Interviewer: The target is sperm-specific class P protein 19 from Rhabditida, with this sequence: MSLTADPPACTVPAAGVSSTHKLVNGGAEKIVFKIKSSNNNEYRIAPVFGFVDPSGSKDVVITRTAGAPKEDKLVVHFASAPADATDAQAAFVAVAPAGTVTIPMSATA

The starting minibinder is: SIRREMLEIQREQAERQGIEPRLVREFRRLIERSLRNPTRRNGRRLHRFYSNLFGGNEENDRRFRRLLRRAFGDFEQ

In silico complex, binder last:
Amino acid sequence: MSLTADPPACTVPAAGVSSTHKLVNGGAEKIVFKIKSSNNNEYRIAPVFGFVDPSGSKDVVITRTAGAPKEDKLVVHFASAPADATDAQAAFVAVAPAGTVTIPMSATA
Amino acid sequence: SIRREMLEIQREQAERQGIEPRLVREFRRLIERSLRNPTRRNGRRLHRFYSNLFGGNEENDRRFRRLLRRAFGDFEQ
């Protein structure tokens, strides 16, 4: 079971912009995920919970608002989910997390 | 109180993360039941539920874990 991010890193102006990243499920099992941010003040993430179908991908939008430049990260926690699951929050609470993928976030002056 | 502080943290995180009201109520009931029977197992269960659904802010996560230790002792061992 694997999940990767493409692009694997987020570099945006400190003044703010949106960046779109694909979470790519290279495996045969449906993935449920939750995204945690080290900086919830300058970064908004959509969606925070979701699914990625087998051999599929899911777009995640990272939006930065203006703030002081610093290094941050997103950590995507993920696990296998039943194929028939439809409620990501409930599914994620029910599983033991199996892995993580980290997206470094850099802000340029 | 420990109960009040736990509910404050989960309310803030539920609003920020868009947690469904049904799951917020389920966690509130788990907090109340666990505090009435403060075993180490119940502390670990409460911690796992919090971490999976409401976790993600380092300050609040540390604060919640401190409350768990006050109520359930060394629940991680």

All structures and outcomes here come from computation, not from measurement.

The first step is I19N, in a binder loop. Ile19 has no reliable contacts, since the starting design has no settled pose. Does the substitution undermine it further?

Designer: Yes, predicted binding worsens. The variant has no settled pose either, so contacts cannot explain the cost of trading a hydrophobic side chain for an amide.

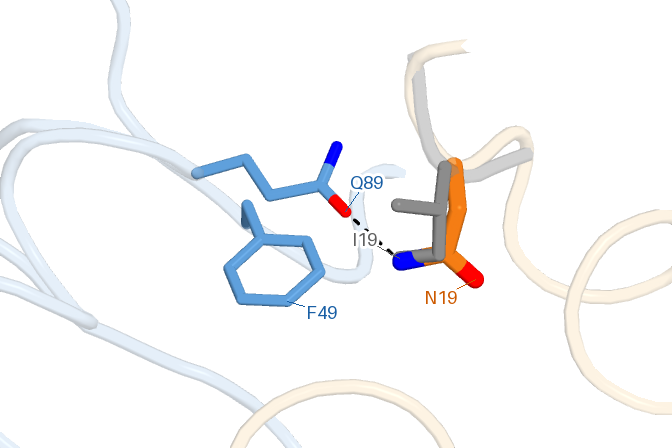
I19N is shown near target Phe49 and Gln89, with the old side chain gray, the new one orange and target residues blue. Each close-up shows one of several predicted models, with close polar atoms joined by dashes; the text goes by what most predictions agree on, which may be fewer bonds.

Interviewer: Give me a call on I19T, at the same loop position: keep, cut, or indifferent?

Designer: Cut; modelled binding worsens, and the pose stays uncertain. Threonine keeps isoleucine's branching but is smaller and more polar, so both results may reflect a need for hydrophobic bulk.

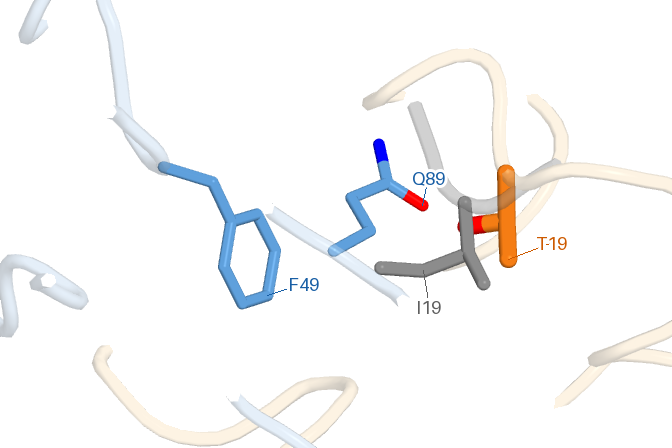
I19T is shown with target Phe49 and Gln89.

Interviewer: Binder Leu53, in helix 3, also has no dependable partner. Does L53K do anything to binding at all?

Designer: Yes, it is predicted to weaken it. The lysine adds a positive charge, but without a trustworthy pose I cannot say what it meets.

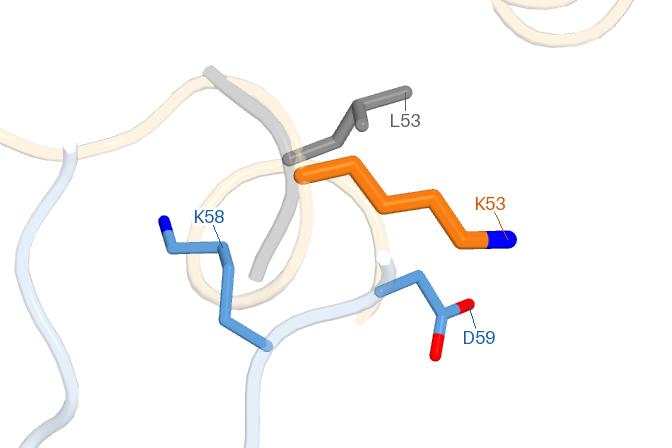
L53K is shown near target Lys58 and Asp59, with the old binder laid onto the new pose.

Interviewer: F49K and L53I change two residues of binder helix 3, neither with established contacts. Do they undermine the starting design?

Designer: Yes, computed binding is worse. The binder still has no clear placement, and I cannot separate losing an aromatic ring from reshaping the leucine.

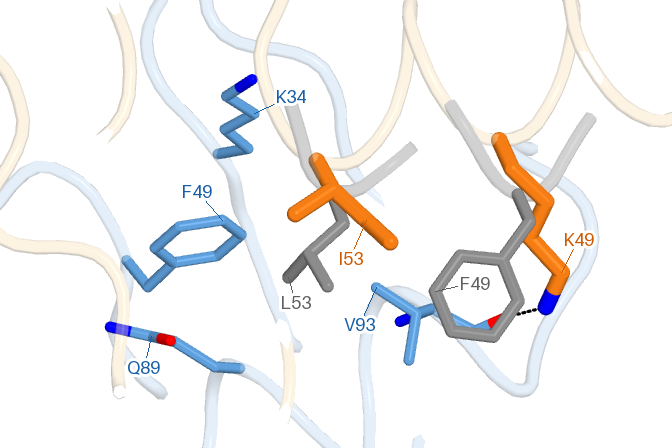
F49K and L53I are shown with target Lys34, Phe49, Gln89 and Val93.

Interviewer: What is your call on R48V with L53P, in that same helix, where the old contacts are equally uncertain?

Designer: Cut; predicted binding worsens, and the starting design remains the parent. Proline can disrupt a helix, but an arginine goes too, and no reliable pose emerges to suggest which matters.

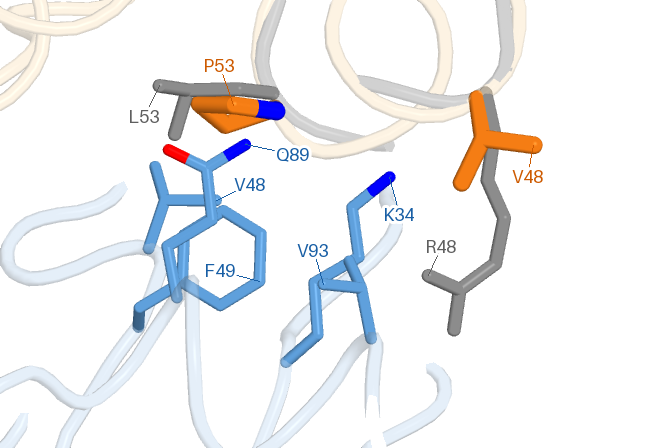
R48V and L53P are shown near target Lys34, Phe49 and Val93, with the old binder laid onto the new pose.

Interviewer: Binder Asn52 is another helix 3 residue without a defined contact. Does N52R do anything to binding?

Designer: Yes, it greatly strengthens predicted binding, and this becomes the parent. The binder now has a well-defined pose. Its Arg52 makes a backbone hydrogen bond to target Lys34, lies against target Phe92 and Val93, and hydrogen-bonds to the backbone of Val93 and Val95. Arginine probably suits this spot because its long stem can cover hydrophobic groups while its tip reaches backbone carbonyls.

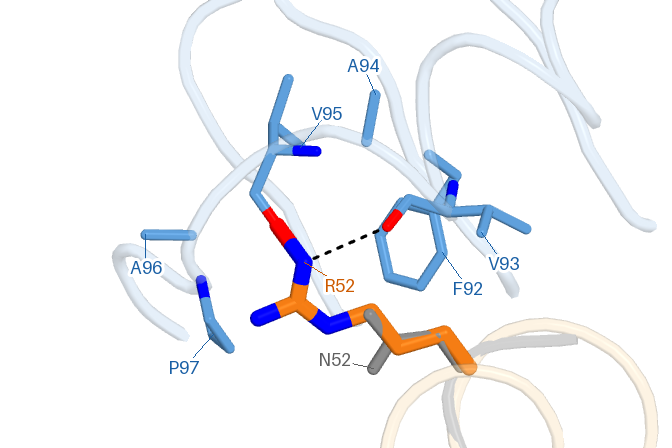
N52R is shown with the target stretch from Phe92 to Pro97.

Interviewer: Next come G18Y and F54L. Binder Gly18, in a loop, makes a backbone hydrogen bond to target Gln89, while Phe54 in helix 3 only grazes target Lys34. Does the pair undermine what the parent does well?

Designer: No, it is predicted to build on it, and both are carried forward. Tyr18 and Leu54 keep the old contacts. Elsewhere, binder Ser51 gains a backbone hydrogen bond to target Lys36, and binder Asn57 bonds to target Asn40. Binder Glu20 no longer crowds the like-charged target Asp87, though binder Leu53 leaves target Phe49. A small change in seating may explain the gain, but this step cannot credit either substitution.

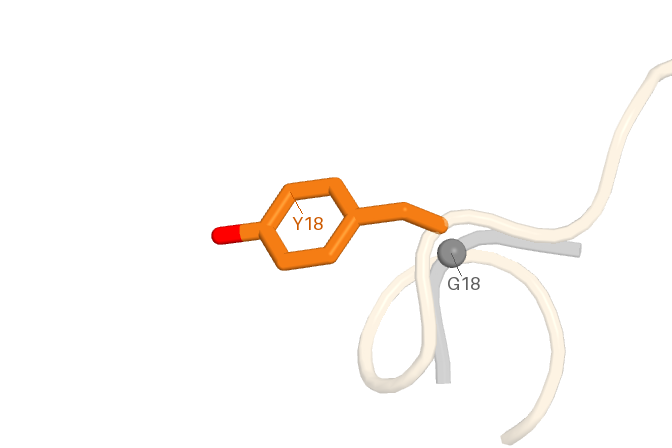
G18Y is shown, with no target residue close enough to be drawn.

Interviewer: Binder Gln17, in helix 1, hydrogen-bonds to target Lys34, and loop residue Glu20 has a backbone bond to target Gln89. Q17H with E20L: keep, cut, or indifferent?

Designer: Cut; modelled binding is far worse. Leu20 retains the backbone bond, but His17 loses Lys34 and merely brushes target Val48 and Gln89. The bonds from binder Ser51 and Asn57 also go, while Gly56 gains a backbone bond to target Asn40. Losing the glutamine's bond is a plausible cause, though the two substitutions are confounded.

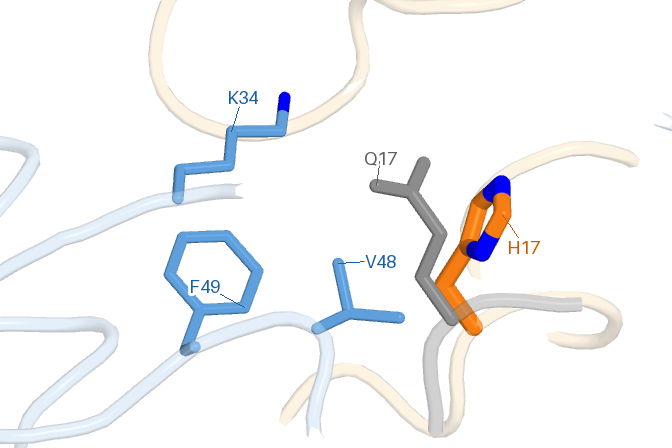
Q17H is shown with target Lys34, Val48 and Phe49.

Interviewer: Y18G restores glycine in the binder loop, where Tyr18 has only its backbone bond to target Gln89. Does that affect binding at all?

Designer: Yes, it strengthens computed binding and gives a new parent. Gly18 keeps the bond, which needs no side chain. Binder Glu20 now rests against target Gln89, although it is again close to Asp87. Glycine's flexibility may help the loop settle. This parent differs from the N52R design only by F54L, so the leucine is a predicted benefit, though its faint contact does not explain why.

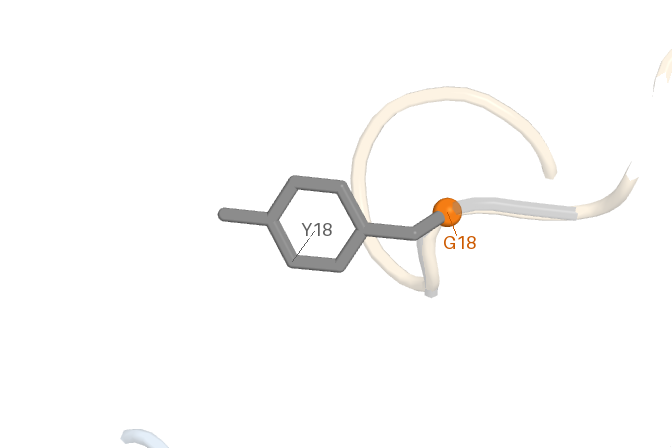
Y18G is shown, with no target residue near enough to appear.

Interviewer: In the binder's loops, Ile19 sits against target Phe49 and Asn57 hydrogen-bonds to target Asn40. Does I19R with N57Q undermine that arrangement?

Designer: Yes, severely, according to the prediction. The variant has no dependable pose. A charge replacing a hydrophobic contact could be responsible, as could a longer amide missing its partner.

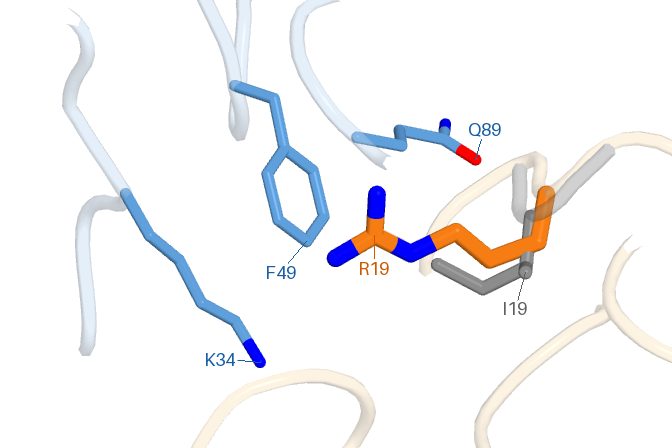
I19R is shown near target Lys34, Phe49 and Gln89, with the variant laid onto the parent's pose.

Interviewer: Give me a call on Q17Y alone, replacing the binder glutamine that bonds to target Lys34.

Designer: Cut; predicted binding falls sharply. Tyr17 leans on target Val48 but makes no bond to Lys34. Binder Glu20 loses its packing against target Gln89, and binder Arg52 leaves target Pro97 and shifts a hydrogen bond from Phe92 to Val93. Both rings tried at position 17 lose Lys34, suggesting that a slim, flexible amide is better placed to accept the lysine's hydrogen bond.

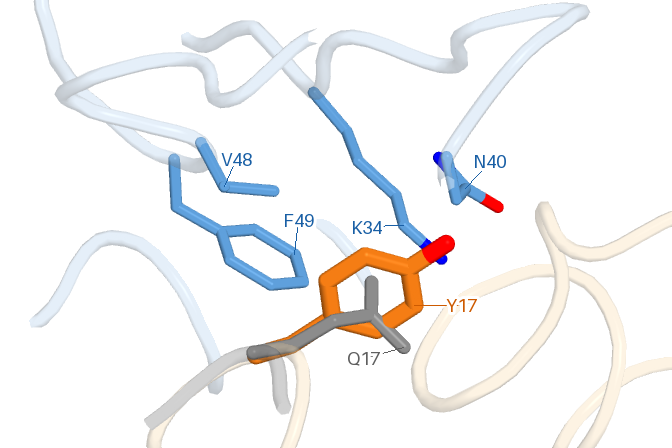
Q17Y is shown with target Lys34, Asn40, Val48 and Phe49.

Interviewer: N57L removes the binder amide that hydrogen-bonds to target Asn40. Does it do anything to binding?

Designer: Yes, it weakens modelled binding, so the parent stays. Leu57 touches Asn40, but its side chain cannot hydrogen-bond. Binder Gly56 picks up a backbone bond there, and binder Arg52 shifts just as it does with Q17Y. Packing seems a poor substitute for pairing two amides.

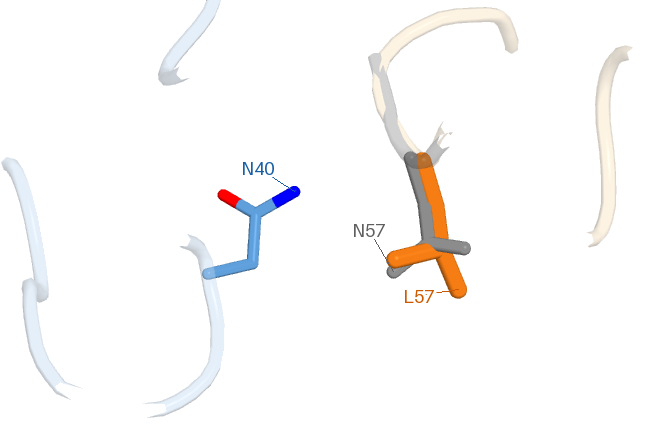
N57L is shown with target Asn40.

Interviewer: I19Y puts a ring where binder Ile19 meets target Phe49. Does it undermine the parent?

Designer: Yes, predicted binding is far worse, and the pose becomes uncertain. Asparagine and threonine fare worse here in the starting design, as does arginine in a later pair. I infer that the site prefers a medium-sized, wholly hydrophobic side chain.

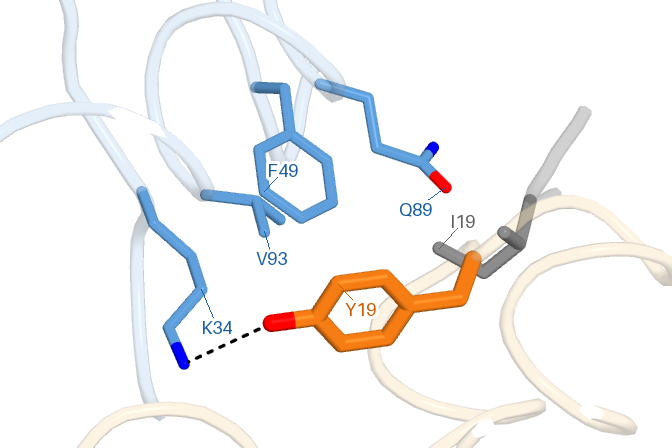
I19Y is shown with target Lys34, Phe49, Gln89 and Val93.

Interviewer: Binder Gly56, in a loop, lightly contacts target Lys36, Ser37 and Asn40, while Glu58 in helix 4 has no steady partner. G56K with E58D: keep, cut, or indifferent?

Designer: Cut; computed binding is much worse. Lys56 packs against target Asn40 and makes a backbone bond to it, and Asp58 just reaches it, so the contacts do not explain the loss. The loop may need glycine's flexibility, or the new charge may sit badly near target Lys36, but neither substitution is isolated.

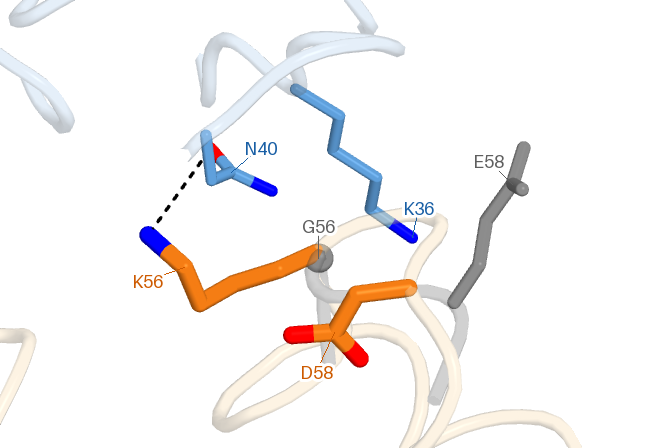
G56K and E58D are shown with target Lys36 and Asn40.

Interviewer: Binder Arg52 now bonds to the backbone of target Phe92 and Val95 and lies against Phe92, Val93 and Pro97. Binder Leu53 also touches Val93, and both make backbone bonds to target Lys34. Does R52I with L53I change binding?

Designer: Yes, it is expected to weaken it greatly, and no reliable pose remains. Isoleucine lacks arginine's reach and hydrogen-bonding tip, and adjacent beta-branched residues may also strain helix 3. Either substitution could contribute.

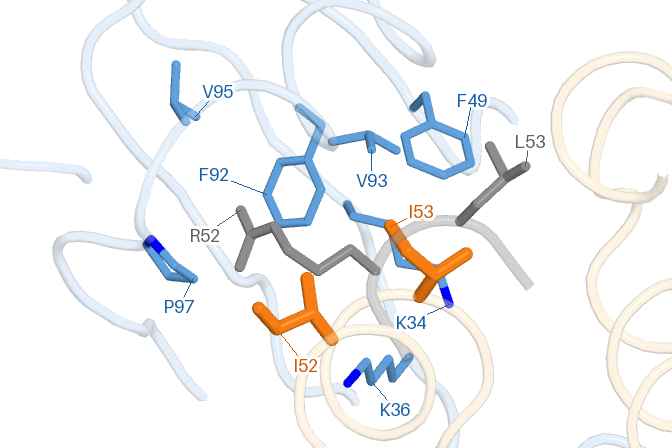
R52I and L53I are shown with target residues including Lys34, Phe92, Val93, Val95 and Pro97.

Interviewer: Binder Glu20 rests on target Gln89, makes a backbone bond to it, and lies near target Asp87. Binder Arg22, in helix 2, forms a salt bridge with that aspartate. Does E20A with R22Y undermine what the parent does well?

Designer: No, predicted binding improves, and this becomes the parent. Ala20 keeps the backbone bond, giving up the packing but also the close approach of two negative charges. Tyr22 replaces the salt bridge with a hydrogen bond to Asp87. Relieving repulsion while still engaging the aspartate is a likely reason, though the credit belongs to the pair.

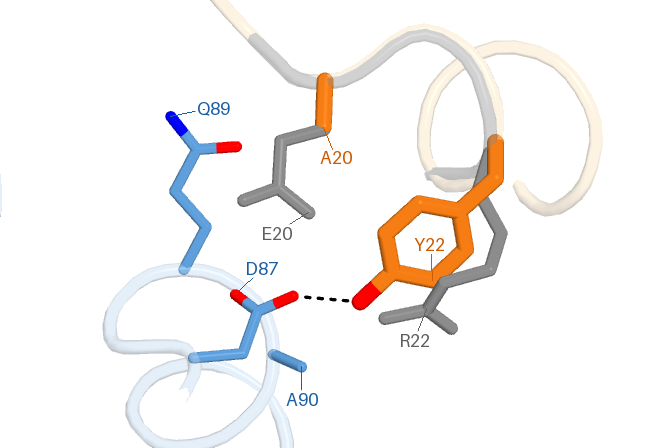
E20A and R22Y are shown with target Asp87, Gln89 and Ala90.

Interviewer: In helix 3, binder Arg48 bonds to the backbone of target Val93 and Val95, beside Arg52's bonds to Phe92 and Val95. What is your call on R48Y with R52E?

Designer: Cut; modelled binding drops steeply. Tyr48 keeps only the Val93 bond. Glu52 retains its backbone bond to target Lys34 and still touches Phe92 and Val93, but loses Pro97 and the arginine's other hydrogen bonds. Binder Leu23 also leaves target Ala90, and binder Asn57 loses its bond to Asn40. A carboxylate cannot donate to backbone carbonyls, which probably accounts for part of the loss.

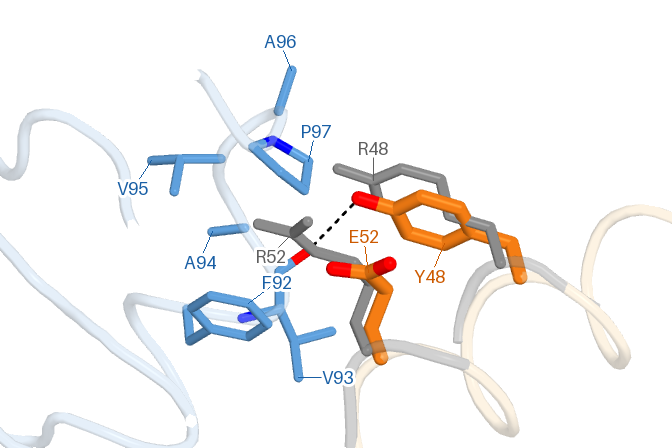
R48Y and R52E are shown with the target stretch from Phe92 to Pro97.

Interviewer: Binder Leu23, in helix 2, nestles against target Gln89 and Ala90, and Arg52 holds the stretch from target Phe92 to Pro97. Does L23I with R52F do anything to binding?

Designer: Yes, predicted binding is far weaker, and the binder loses its defined placement. Phenylalanine offers hydrophobic surface but no side-chain donors. That fits the other losses at position 52, although every replacement of its arginine comes with a second substitution.

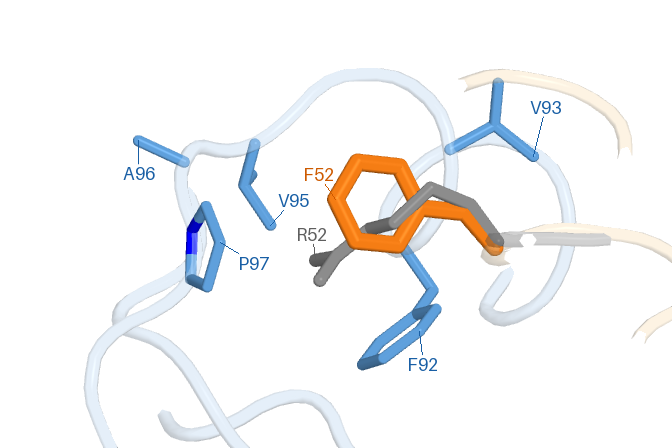
R52F is shown near target Phe92, Val93, Val95, Ala96 and Pro97, with the variant laid onto the parent's pose.

Interviewer: Which design comes out best overall?

Designer: The one carrying E20A, R22Y, N52R and F54L. It has a confidently modelled interface and is predicted to bind far better than the start: SIRREMLEIQREQAERQGIAPYLVREFRRLIERSLRNPTRRNGRRLHRFYSRLLGGNEENDRRFRRLLRRAFGDFEQ

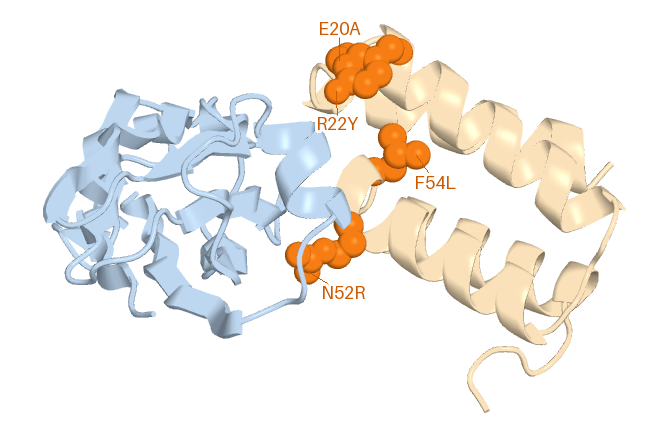
The whole final complex is shown with the target pale blue, the binder pale orange and the side chains that differ from the start as orange spheres.

Interviewer: What does this target want from a binder?

Designer: Above all, the predictions favor arginine at binder position 52, lying across target Phe92, Val93 and Pro97 and joining binder Arg48 in donating hydrogen bonds to the target backbone. They favor binder amides at 17 and 57 for target Lys34 and Asn40, and isoleucine at 19 against target Phe49. Glycine at 18, leucine at 54, and alanine at 20 paired with tyrosine at 22 also do well. Binder Leu23, Phe49 and Leu53 cover the target helix from Gln89 to Val93, while backbone bonds engage target Lys34, Lys36 and Gln89.

The predictions argue against rings at binder position 17, polar or bulky residues at 19, and trading the hydrogen bond at 57 for packing. With less certainty, since the evidence comes from paired substitutions, they also favor keeping binder Gly56 and avoiding negative charge near target Asp87 or the carbonyls around Val95.